# Reshaping a nanobody against an HPr domain-containing protein

The target is an HPr domain-containing protein from Alphaproteobacteria.

Target sequence: MPKAYLKIDNQRGLHALATAKFVKIASNYDIEVTVSKDGQTVSGISIMGLLMLAAMPGDKIVLETTGTQAIEGLNALSDLIKKKFEEL

Starting nanobody, numbered sequentially along the chain: EVQLVESGGGLVQPGGSLTLSCAASGFTFSLYPMAWYRQAPGKKRELVAGIISRLDTLYMDSVKGRFTISRDNAKNSVYLQMNSLRAEDTAVYYCAALDASDDVKFYWGQGTLVTVSS

Backbone model:
Amino acid sequence: MPKAYLKIDNQRGLHALATAKFVKIASNYDIEVTVSKDGQTVSGISIMGLLMLAAMPGDKIVLETTGTQAIEGLNALSDLIKKKFEEL
Amino acid sequence: EVQLVESGGGLVQPGGSLTLSCAASGFTFSLYPMAWYRQAPGKKRELVAGIISRLDTLYMDSVKGRFTISRDNAKNSVYLQMNSLRAEDTAVYYCAALDASDDVKFYWGQGTLVTVSS
Repeated sequence: MPKAYLKIDNQRGLHALATAKFVKIASNYDIEVTVSKDGQTVSGISIMGLLMLAAMPGDKIVLETTGTQAIEGLNALSDLIKKKFEEL
Repeated sequence: EVQLVESGGGLVQPGGSLTLSCAASGFTFSLYPMAWYRQAPGKKRELVAGIISRLDTLYMDSVKGRFTISRDNAKNSVYLQMNSLRAEDTAVYYCAALDASDDVKFYWGQGTLVTVSS
């Protein structure tokens, strides 16, 4: 199962808009995705789970994908995070 | 002023049960996701369970099947029913309200201690 180790670097962390962008991109692929922080794992399509993970700027997370588009989905989500959720 | 007040903690034997309660005031309770977190000595605070509505709940794998989160919007209260308690459930349990408007903001209670010991 492919994994990506990423750091949250956008100014507001994993807030409501960032979470919505994440879930939207994840929904475009035939995947299941999980996000982990500090040993706690939530579904990457659960807005409540992502928000309650409480990832702040500087926090490290792990993405893991499975499914027919696991690699494509992981790359798209990793790219979103590296682009700081398209925030300034 | 937002206030969250936890109660119901105590000493319980392994396999036992406890119900935690959290009374909320100072905000429109029904509009906020609520959660229980816990913090064991020497460890980081961790999510236990979250709730938006009766049908929209989240549980960490460590408590799934043993704990049940619920809320009563008429009483401005959230509950955690803890069954089949284990020693590793020993922690201070915190009630939290999530305001996810512009910035993620958590409001915290003072915590209630749960000790699971023989």

Every structure and binding effect described here is computed rather than measured.

## CDR3 beside the target's R12

If D is changed to R at binder position 102, binding is predicted to stay about the same. The aspartate only grazes the target's R12 and H15, and the arginine brings a like charge near R12 at no apparent net cost. The starting nanobody remains the working design.

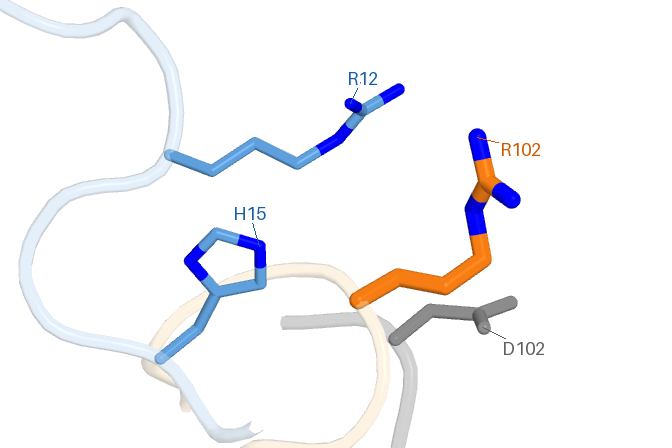
D to R at position 102, with the old side chain in gray, the new one in orange, and target residues R12 and H15 in blue. The close-ups each come from a single predicted structure, whose polar contacts are dashed; the text counts only contacts that most of the models share.

## CDR2 against the target's M48

Predicted affinity for the variant with I to P at position 52 goes down. The isoleucine rests against the target's M48, whereas the proline variant finds no reliable binding position and is dropped. Proline's ring may constrain the backbone unfavorably.

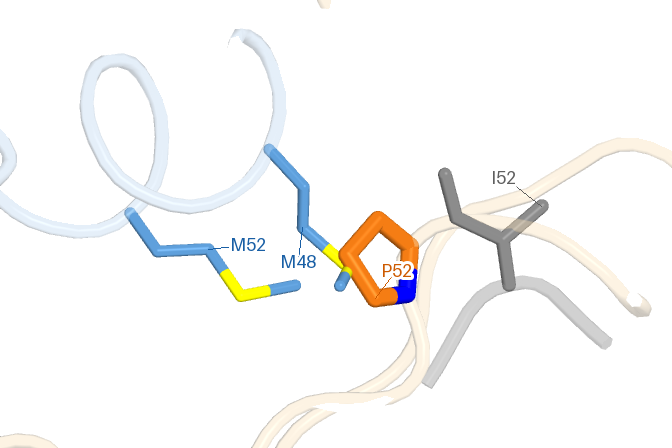
I to P at position 52, overlaid on the earlier pose with target M48 and M52.

Changing I to G at position 52 produces far tighter predicted binding than the working design. Glycine gives up most of the contact with target M48, so lost bulk or added backbone freedom probably matters more than that packing. This variant becomes the working design.

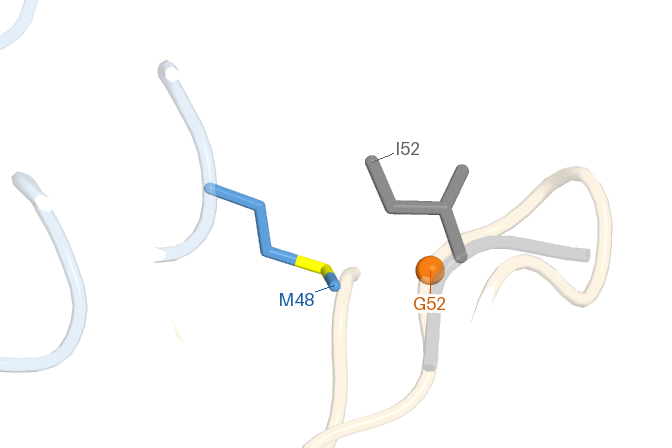
I to G at position 52, beside target M48.

## Across CDR2 and CDR3

The binder carrying K to T at position 105 roughly matches the working design in modelled binding. Neither side chain keeps a lasting contact with the target, which likely explains the indifference. Lysine stays.

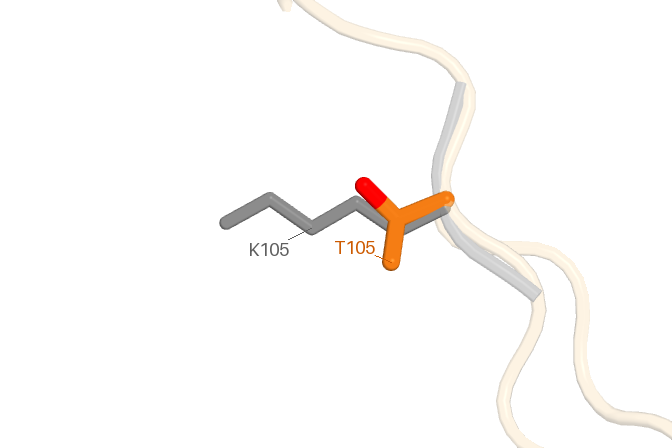
K to T at position 105, with no target residue near enough to draw.

The variant with G to T at position 50 is predicted to be a much weaker binder. Glycine brushes the target's M48 and M52, and threonine leaves no convincing complex, suggesting there is little room for a side chain. Glycine stays.

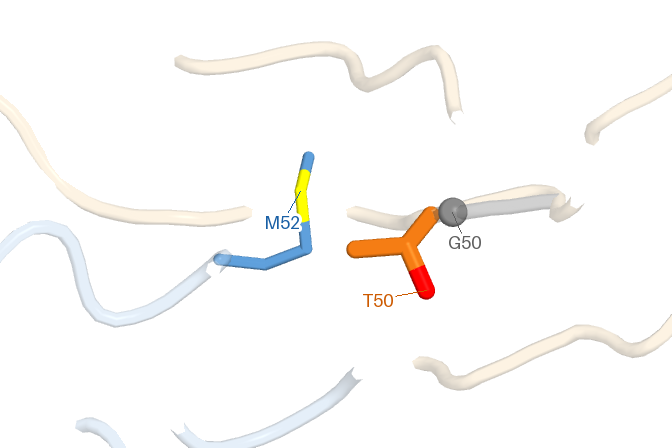
G to T at position 50, beside target M52.

If D to R at position 102, V to A at 104 and F to P at 106 are introduced together, binding is expected to improve. V104 lay against the target's H15 and L51, while A104 nestles against G13 and L14 and forms a backbone-to-backbone hydrogen bond with R12. Position 102 keeps the backbone hydrogen bond it has by now with target R12, and 106 stays against target A54.

Elsewhere, binder A100 gains packing and a backbone hydrogen bond with target A16, binder D56 meets target M48, and binder D103 loses its salt bridge to R12. The smaller alanine may let the backbones approach, but no single change can take the credit. All three enter the working design.

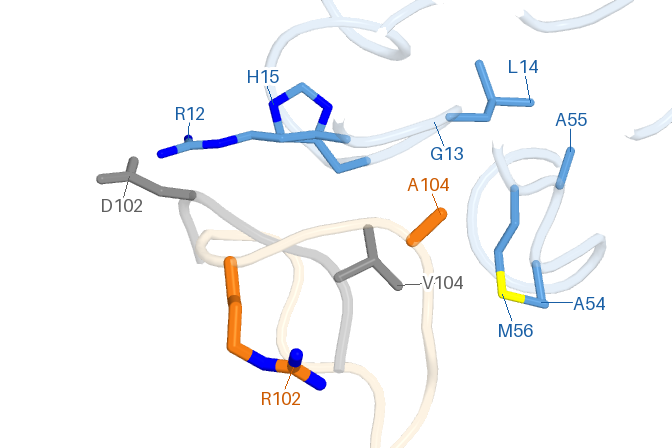
V to A at position 104 and D to R at 102, with target R12 through H15 and A54 through M56.

Predicted affinity falls with L to F at position 58. Leucine skims the target's M48, G49 and M52, whereas phenylalanine presses against V42, M48 and G49. Binder K44 and A104 also gain packing, on target D38 and A54 respectively. The added contacts do not explain the decline, and leucine is kept.

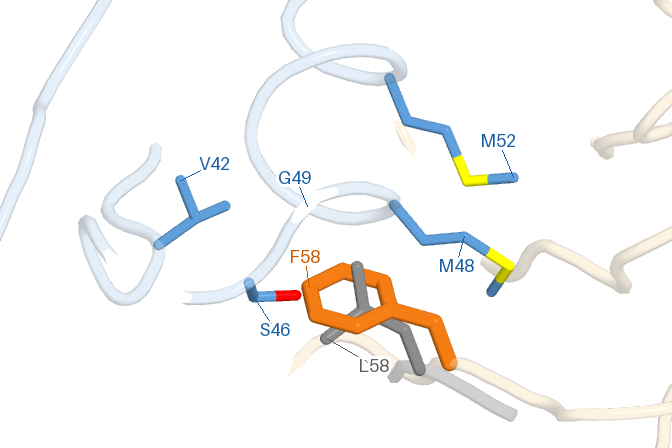
L to F at position 58, among target V42, S46, M48, G49 and M52.

## Position 104 and the target's R12 loop

Compared with the working design, A to Y at position 104 produces far looser modelled binding. Tyrosine lies against target A16 and L51, abandoning alanine's contacts with R12, G13 and L14. Binder A100 loses its hold on A16 and binder R102 its hydrogen bond to R12, although binder D103 regains its salt bridge. The ring seems to push the backbones apart, and the change is dropped.

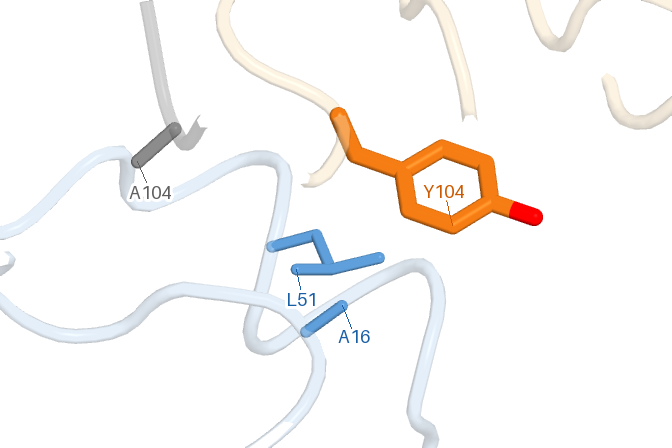
A to Y at position 104, with the old binder overlaid on the new pose beside target A16 and L51.

The binder carrying A to W at position 104 is predicted to underperform the working design by a wide margin. Alanine's close fit along the target loop gives way to no dependable pose, again suggesting too much bulk. Alanine stays.

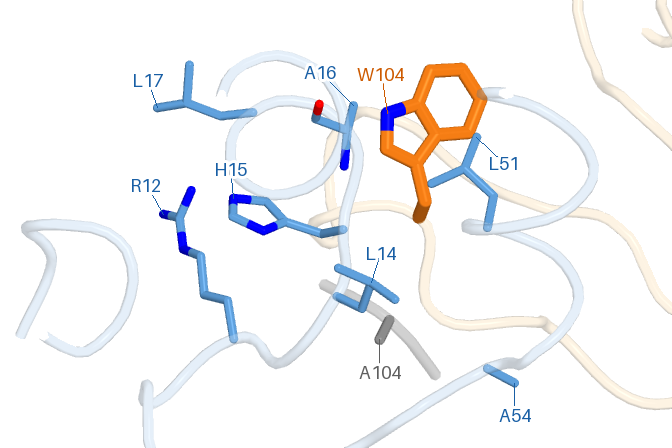
A to W at position 104, overlaid on the earlier pose with target residues including R12, H15 and L51.

## The surface around the target's M48 and M52

Set against the working design, the variant with G to E at position 52 is a weaker predicted binder. Glutamate packs against target M48, which glycine hardly reached, and binder L58 replaces D56 as another partner for that methionine. As with isoleucine, more contact here brings no benefit, and glycine is retained.

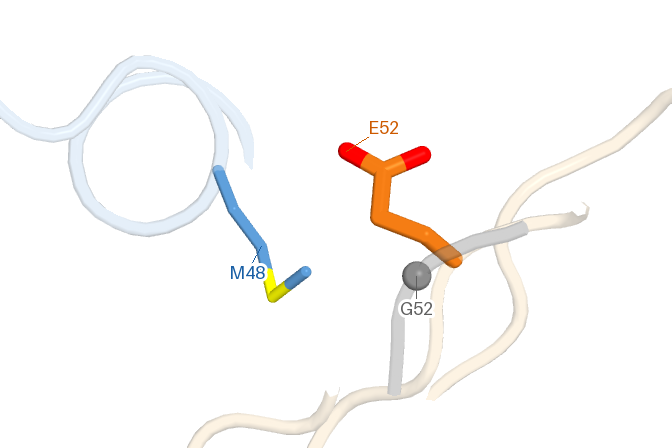
G to E at position 52, beside target M48.

If L to G at position 98, D to R at 103 and K to Y at 105 are combined, binding is predicted to weaken sharply. In the working design these residues touch the target's M52, R12 and M56 respectively, but the variant cannot be placed with confidence. Losing leucine's hydrophobic surface or putting a positive charge beside R12 could be responsible, though the effects cannot be separated. None is kept.

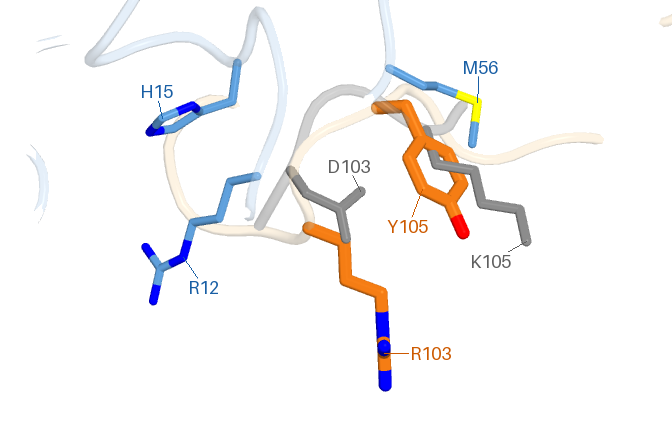
K to Y at position 105 and D to R at 103, with target R12, H15 and M56.

Predicted affinity drops steeply with G to M at position 50. Glycine's light contact with target M48 and M52 gives way to an uncertain pose. Methionine would suit those neighbors chemically, so, as with threonine, space is the likely problem. Glycine remains.

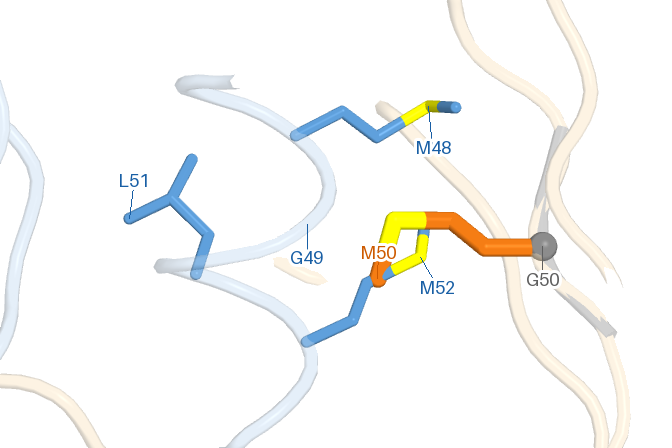
G to M at position 50, overlaid on the earlier pose with target M48, G49, L51 and M52.

## CDR3 and CDR1 along the target's loop and helix

Changing A to L at position 104 produces much looser computed binding than the working design. Leucine leans on target R12 but lacks alanine's backbone hydrogen bond and its fit against G13 and L14. Binder D103 and P106 also lose their packing on target R12 and A54. Even without an aromatic ring, a larger side chain appears to unseat the loop, so alanine stays.

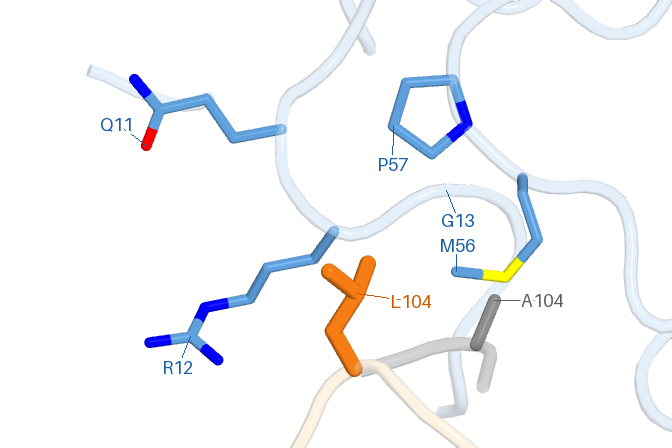
A to L at position 104, with the old binder overlaid on the new pose near target R12, G13 and M56.

The binder carrying A to K at position 35, in CDR1, falls far short of the working design in predicted binding. Alanine sits against target M52, and lysine yields no trustworthy arrangement. A long, charged side chain probably fits poorly against this nonpolar patch, and the change is discarded.

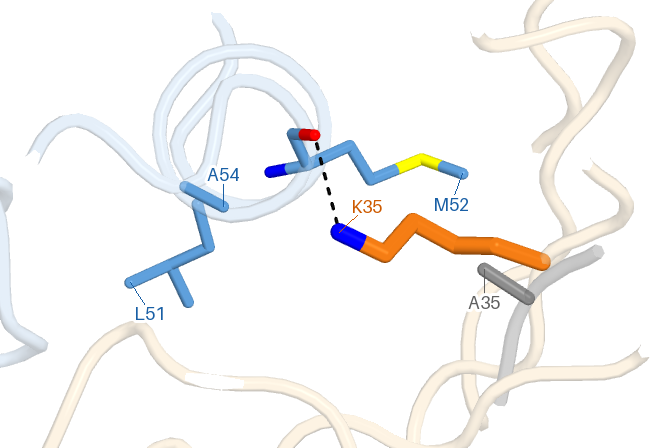
A to K at position 35, with target L51, M52 and A54.

The variant with A to V at position 100 is a stronger predicted binder than the working design. Alanine touched target A16 and L51 and formed a backbone hydrogen bond with A16. Valine holds no consistent contact, but the binder's neighboring D99 takes over, packing against both residues and hydrogen bonding to the A16 backbone. Valine may therefore help indirectly, by reshaping CDR3. It joins the working design.

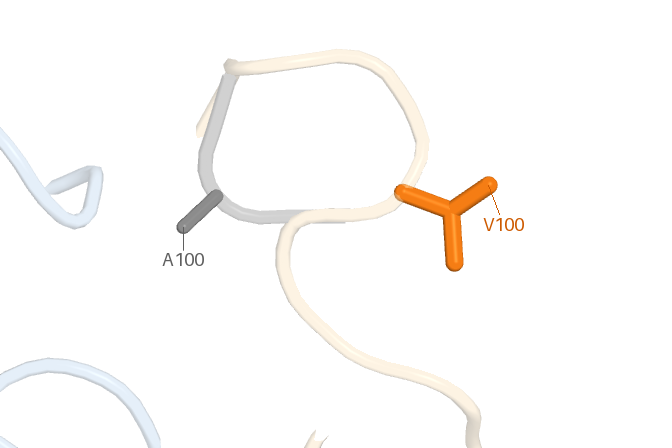
A to V at position 100, with the old binder overlaid on the new pose and no target residue near enough to draw.

## Contacts with the target's R12, M48 and A54

If D is changed to G at position 103, binding is expected to weaken. Aspartate rests against target R12, while glycine only grazes R12 and H15, and binder D99 loses its contacts with target A16 and L51. The aspartate, a natural partner for arginine, may help position this whole stretch of CDR3. It stays.

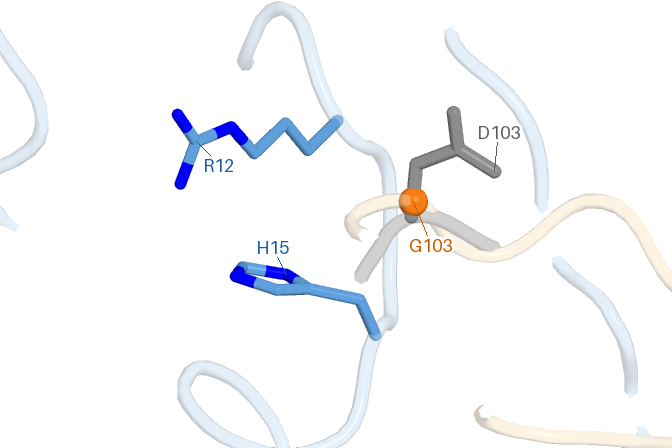
D to G at position 103, with target R12 and H15.

Predicted affinity for the variant combining G to L at position 52, R to W at 102 and P to M at 106 goes far down. The original residues respectively brush target M48, hydrogen bond through the backbone to R12 and lie against A54, while the variant has no reliable pose. Crowding at 52 would fit the earlier results, but any of the three could contribute. All are dropped.

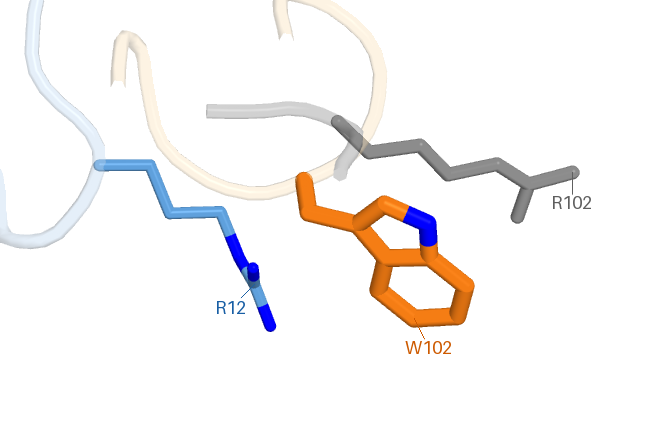
R to W at position 102, beside target R12.

## The whole interface

The best design carries I to G at position 52, A to V at 100, D to R at 102, V to A at 104 and F to P at 106. It is predicted to bind far better than the starting nanobody, with a confidently modelled interface.

Final sequence: EVQLVESGGGLVQPGGSLTLSCAASGFTFSLYPMAWYRQAPGKKRELVAGIGSRLDTLYMDSVKGRFTISRDNAKNSVYLQMNSLRAEDTAVYYCAALDVSRDAKPYWGQGTLVTVSS

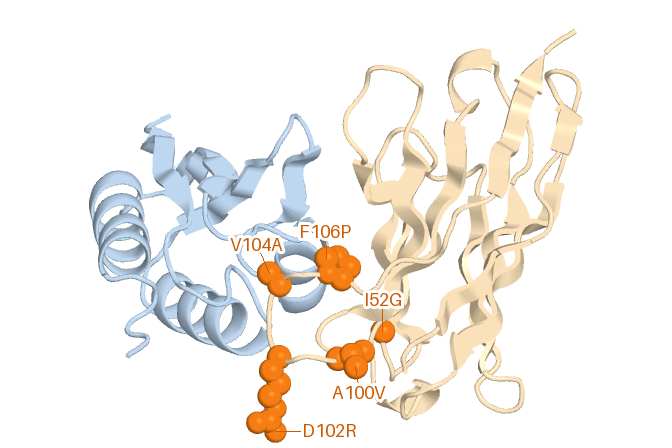
The final complex, with the target in pale blue, the binder in pale orange and the changed side chains as orange spheres.

The predictions favor a binder that leaves room for the target's M48 and M52. That means glycine at binder positions 50 and 52, with nonpolar A35, L47 and L98 around M52. The framework contributes contacts that no variant tests directly: Y37 hydrogen bonds to the backbone of target M52, K44 forms a salt bridge with target D38, and E46, L47 and M60 meet target Q40.

In CDR3, the predictions favor close backbone contact with the target's R12 loop. This goes with a small alanine at 104, aspartate at 103, and valine at 100, beside which D99 reaches target A16 and L51. Binder K105 and P106 cover target M56 and A54. The changes to avoid are bulk at 104, side chains at 50 or 52, lysine at 35, phenylalanine at 58 and glycine at 103.